# A nanobody against a bacterial mRNA interferase

The starting design is a nanobody that meets its target, a bacterial mRNA interferase, with all three CDR loops. No binding was measured: every structure and effect described here comes from computational prediction.

Target: MQCRRGEIWLVNLDPTIGAEIRKTRPAVIVSSDAIGKLPIRLIAPITDWKPYFSGNLWHIQIEPNRINGLSKVSAIDTLQIRGIDTKRLVRKLGKVSDELMRKTTQAIALVIDYEEERGR

Starting design: QVQLQESGGGLVQAGGSLRLSCAASGRIRRNYVMGWFRQAPGKEREFVAAISWLRDSTYDADSVKGRFAISRDNAKNTVYLQMNSLKPEDTAVYYCAAGKILRLNISEGDVDYWGQGTQVTVSS

In silico complex, binder last:
């Protein structure tokens, strides 16, 4: 199944354990398209927005619109980034804006503790 | 080692404004959160506001929401706290703080670096 970075798909996340986000949910493809033919992608799941998420640097708020195909104010959860087989992809819902993908990428960098010295 | 130096405190009448500055000496990594705490006499130090360099995100305590605004100047390695509509209840020593944290509502125990504090006094 063909998918591209920045697209939002319904993804079957089961089975899971503990606090892992489960069920079939929207998720954004965050891996590089340079992966090519490999049947693996990295995704960040999308859940309902909660007000206290505004303090969490790993939660990116996304407003629903016709382009992204979401029905309600939601959170991209970059702490729960996951490698998945493309067989888990159910259907495409839409895509995220370039600006929101940039913010999502920055949140992933924080979560994985990526550091780049300033002023180099 | 990072050193934090606050400035801009002083005496102001209720309803007035002050801007606090916190200059950092040394390198503040992009994955740090910086912010402000305050401590009134006889009270515990409490969170005021925080900002993330990388995410460009801010968070304010409920007691100051809408009146205080945190901002930054990356070129000067400085964080600011704009305090408007000041009340006598805002009287406290204000401390700059920094830590490697993923949440903007910082607890005192998560802070790696503290400033020495600057006094803000709001007269009625």

Numbering runs sequentially along each chain, without an antibody scheme. The binder's R27, R29 and K100 form salt bridges in the target's acidic tail, among D113, E115 and E117. CDR2 rests against target L57 and the helix bearing Q106 and L110, while binder L102 and L104 pair backbone to backbone with target L57 and G55. Each design is compared with the parent, the best design so far.

## CDR3 and the surrounding contacts

The predicted verdict on N105I is an impaired binder. Both asparagine and isoleucine only graze target G55, so the added hydrophobic surface finds little to cover. The salt bridge from binder R27 to target E117 also disappears, though the local contacts do not show why.

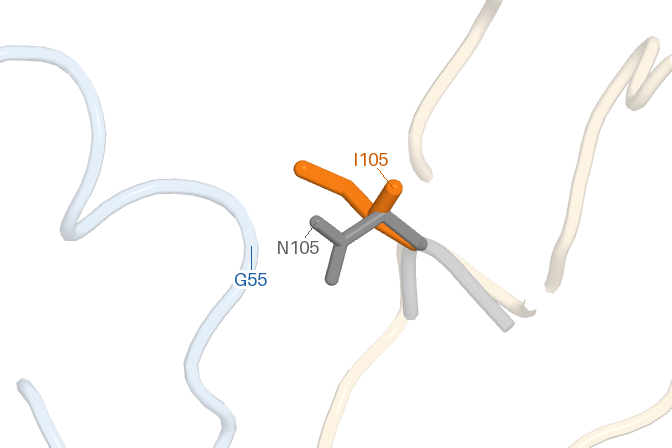
N105I beside target G55, with the old side chain gray, the new one orange and target residues blue. Here and below, any dashes link polar atoms that lie close in one sampled model; the text counts only contacts that most of the models share.

Once N31R/Y59T/R103L is made, the modelled interaction is severely undermined, and the binder cannot be placed reliably. In the parent, N31 hydrogen-bonds to target D113 and E115, Y59 covers target G55, and R103 hydrogen-bonds to target N56 while lying against W58. Any of these disturbances could be responsible.

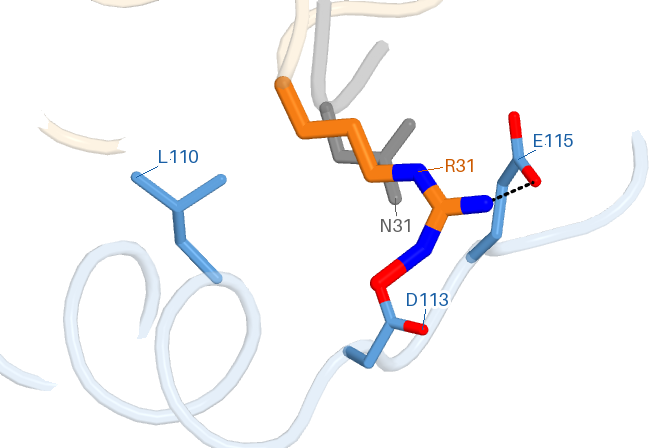
N31R with target L110, D113 and E115.

Predicted binding by the K100P variant trails far behind the parent's, with no dependable binding arrangement. The lysine forms salt bridges with target D113 and E115. Proline removes that charge and restricts the backbone, and either effect could unsettle CDR3.

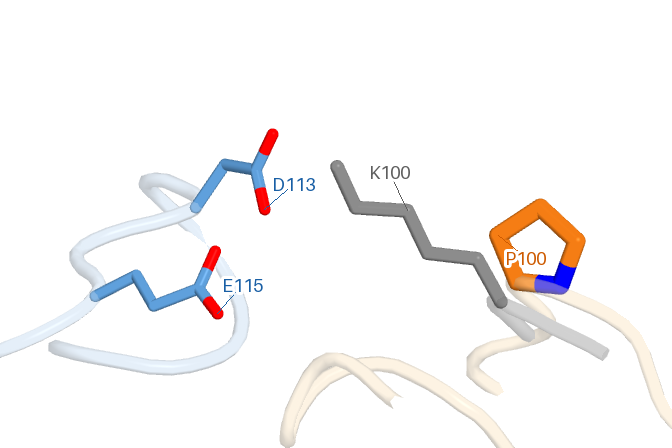
K100P with target D113 and E115.

In the presence of W53L/R55L/L104A, predicted binding appears greatly diminished, and the docking becomes uncertain. The parent's W53 only brushes target R118, but its R55 hydrogen-bonds to the backbone of target L57 and H59, and its L104 leans on target L57. The three replacements cannot be judged separately.

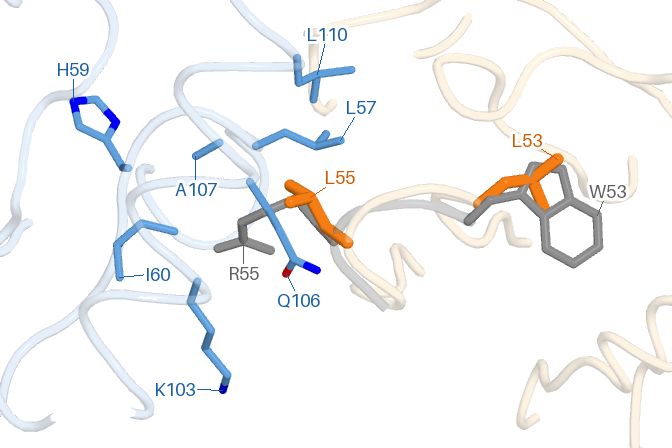
R55L and W53L with target residues including L57, H59 and L110.

Consider I101F, which tends to leave predicted binding alone. Either side chain hardly reaches target L57, so the ring adds no useful surface. Binder R55 leaves target I60 and binder Y59 leaves target G55, at no evident net cost.

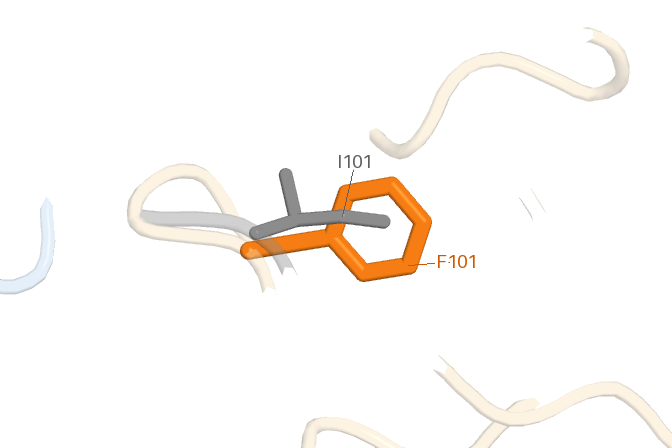
I101F, with no target residue close enough to draw.

## CDR2 and the loop around target L57

Grafting S52N/S57F/Y59W onto the parent greatly loosens its predicted grip, leaving its placement unresolved. In the parent, S52 touches target L57, S57 lies at that residue's edge, and Y59 covers target G55. All three grow larger, so crowding is a plausible cause.

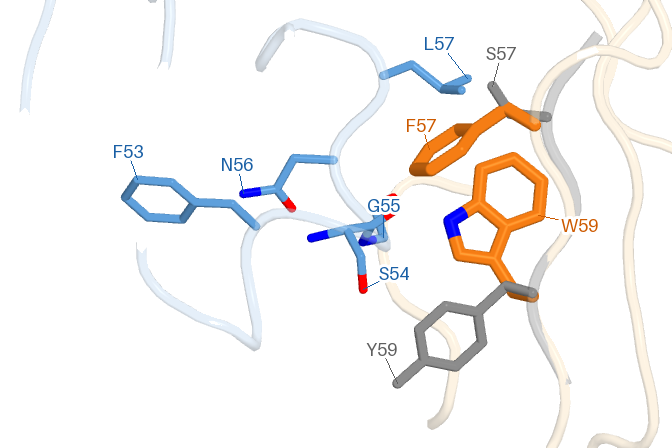
Y59W and S57F laid onto the parent's pose, near target G55, N56 and L57.

For R29D/S52I, the computed verdict is a severely impaired binder with no trustworthy pose. Aspartate puts a negative charge where R29 pairs with target E115, and isoleucine adds branched bulk beside target L57. Repulsion, crowding or both may be at work.

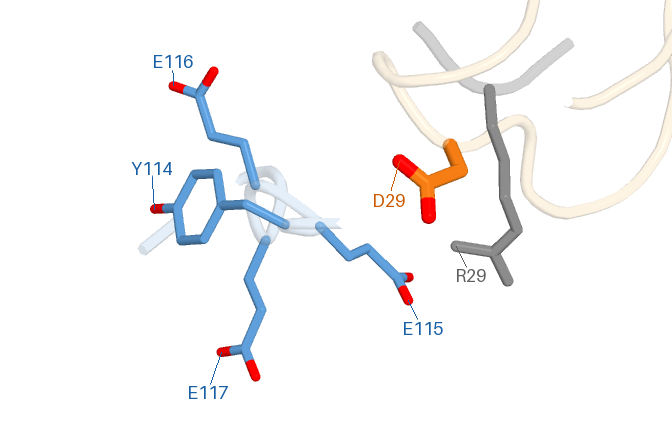
R29D with target Y114, E115, E116 and E117.

Once R29Y/S52A/L102F is made, the predicted interaction is undermined. Y29 gives up the salt bridge to target E115 and merely skims E116. A52 still touches target L57, and F102 keeps leucine's contacts while reaching target V111. Elsewhere, binder R30 gains a salt bridge to target E116, and binder R55 loses target H59 and I60. The missing charge at position 29 is a reasonable suspect, but it is not isolated.

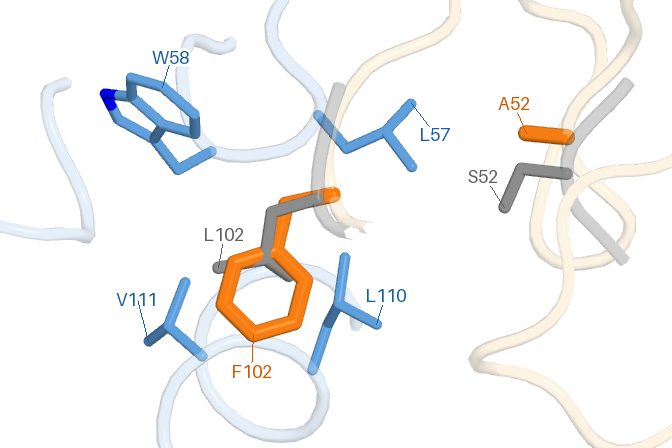
L102F and S52A with target L57, W58, L110 and V111.

## The margins of CDR3 and the target helix

Predicted binding by the I101S variant surpasses the parent's, and it becomes the new parent. Serine, like isoleucine, scarcely meets target L57. Binder L104 now settles against target G55, while binder R55 loses its hydrogen bond to the target's H59 backbone. These shifts do not clearly explain the gain, which may come from how the loop sits.

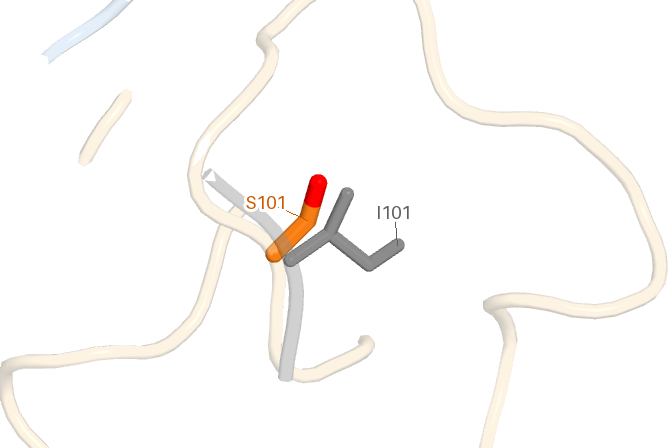
I101S, with no target residue near enough to show.

In the presence of D112L, predicted binding appears unaffected. Neither aspartate nor leucine makes lasting contact with the target, and the parent stays.

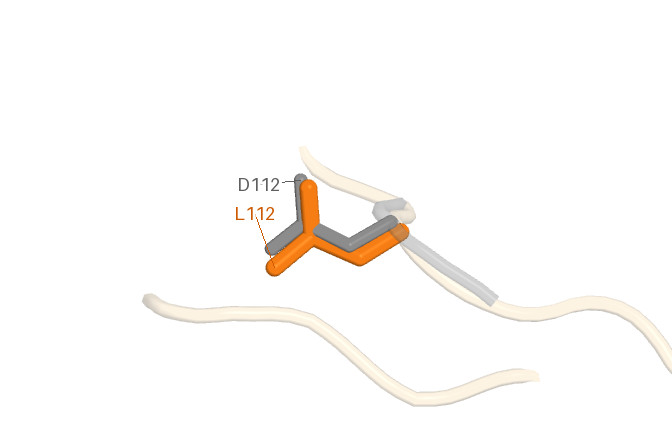
D112L, with no target residue within drawing range.

Consider R55M/D112L, which tends to improve predicted binding; both replacements are carried forward. Arginine's hydrogen bond to the target's L57 backbone gives way to methionine lying along target Q106, A107 and L110. Binder Y59 also reaches target S54, while L112 remains out of contact.

Because D112L alone is neutral, R55M probably supplies the gain, its flexible nonpolar chain suiting the helix surface. Hydrophobicity may not be sufficient, since leucine here belongs to an earlier combination that fares badly.

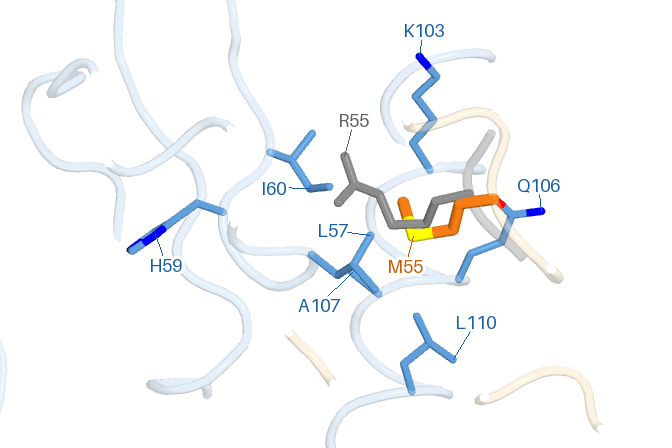
R55M with target residues including L57, Q106, A107 and L110.

## CDR1, the acidic tail and the backbone pairing

Grafting I28V/L104R onto the parent loosens its predicted grip. Unlike isoleucine, V28 engages target R118, including through a backbone hydrogen bond. R104 retains leucine's contacts and adds a hydrogen bond to the target's S54 backbone. However, binder S52, M55 and Y59 lose contact with target L57, L110 and S54, respectively. The new polar contacts apparently do not make up for the poorer CDR2 fit.

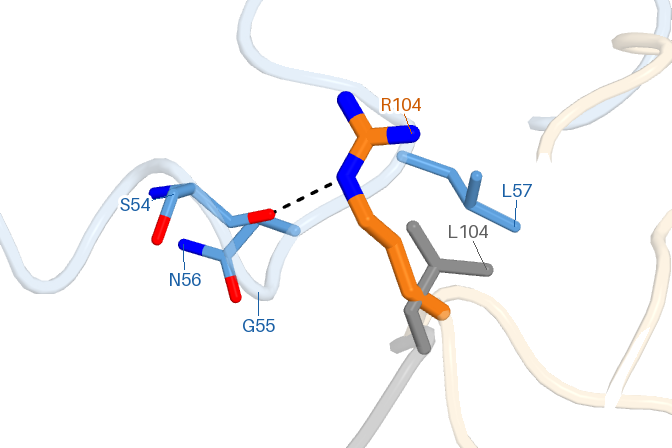
L104R with target S54, G55, N56 and L57.

N31H earns the predicted verdict of an equivalent binder, and the parent stays. Histidine preserves the hydrogen bond to target D113, which may be what matters here. Its added packing against target L110 and D113 brings no clear benefit.

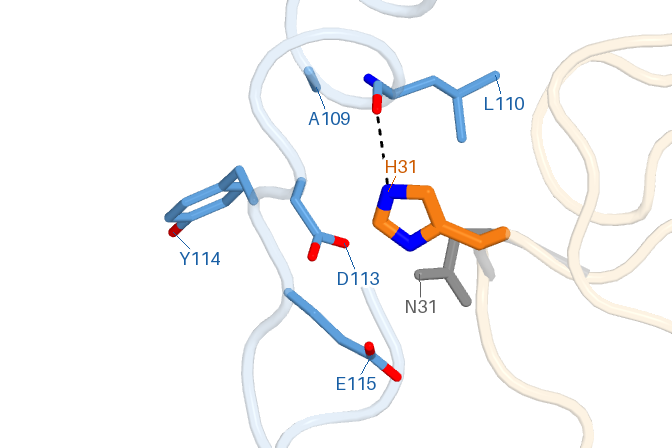
N31H with target residues including L110, D113 and E115.

Once R27Y/L104S is made, the modelled interaction is badly undermined. Y27 rests on target R118 instead of forming salt bridges with E115 and E117. S104 keeps the pairing with target G55 and bonds to the S54 backbone, but loses target L57. Binder M55 and Y59 also shed contacts, although K100 regains target E115. Lost charge and lost packing may both contribute.

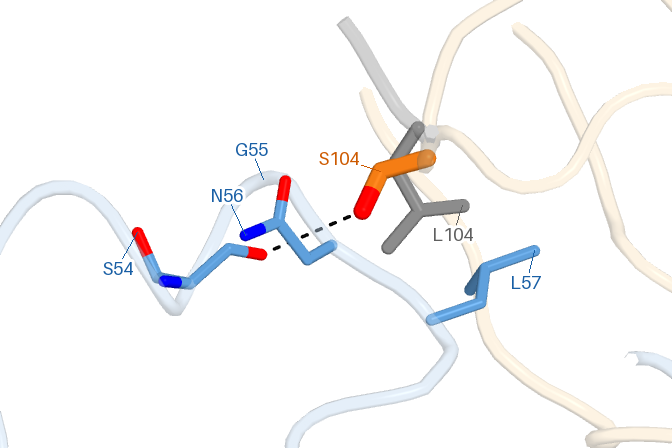
L104S with target S54, G55, N56 and L57.

Predicted binding by the R30S/G99A/I106L variant surpasses the parent's, and all three replacements are kept. S30 gives up arginine's salt bridge to target E115 and only grazes target L110, Y114 and E115. Binder positions 99 and 106 have no persistent target contact before or after. The contacts do not explain the gain, and no single replacement can be credited.

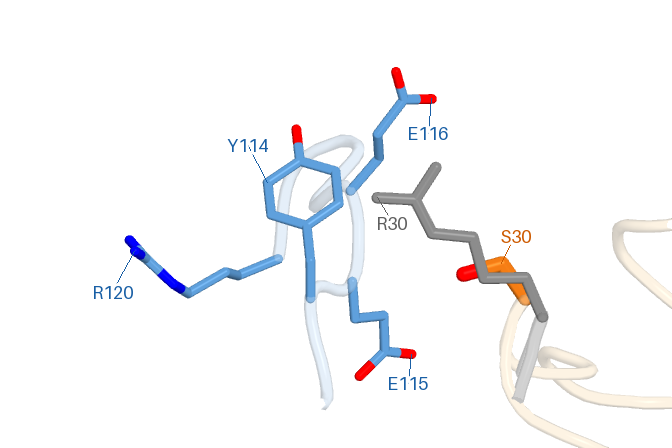
R30S with target Y114, E115, E116 and R120.

## The whole interface

The best design overall carries R30S/R55M/G99A/I101S/I106L/D112L. Its interface is modelled with confidence, and its predicted binding is far better than the starting design's.

Final design: QVQLQESGGGLVQAGGSLRLSCAASGRIRSNYVMGWFRQAPGKEREFVAAISWLMDSTYDADSVKGRFAISRDNAKNTVYLQMNSLKPEDTAVYYCAAAKSLRLNLSEGDVLYWGQGTQVTVSS

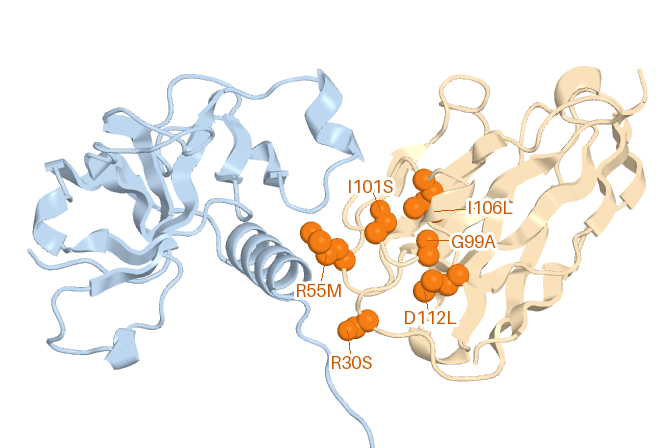
The final complex, with the target pale blue, the binder pale orange and the replaced side chains as orange spheres.

The predictions favor positive charge facing the target's acidic tail: binder R27 and R29 at E115, and K100 at D113. Asparagine or histidine at binder position 31 can hydrogen-bond to target D113, and arginine at position 30 appears dispensable.

On the target helix around L110, they favor the nonpolar side chains of binder L54 and M55. Along the target loop from S54 to W58, they favor a small residue at binder position 52, tyrosine at 59, and the L102, R103, L104 stretch with its backbone pairing intact. Just off the interface, serine is preferred at binder position 101.

The predictions argue against proline at binder position 100 and isoleucine at 105. More tentatively, because these replacements appear only in combinations, they discourage removing the charge at 27 or 29, enlarging the CDR2 residues beside target L57, or replacing L104.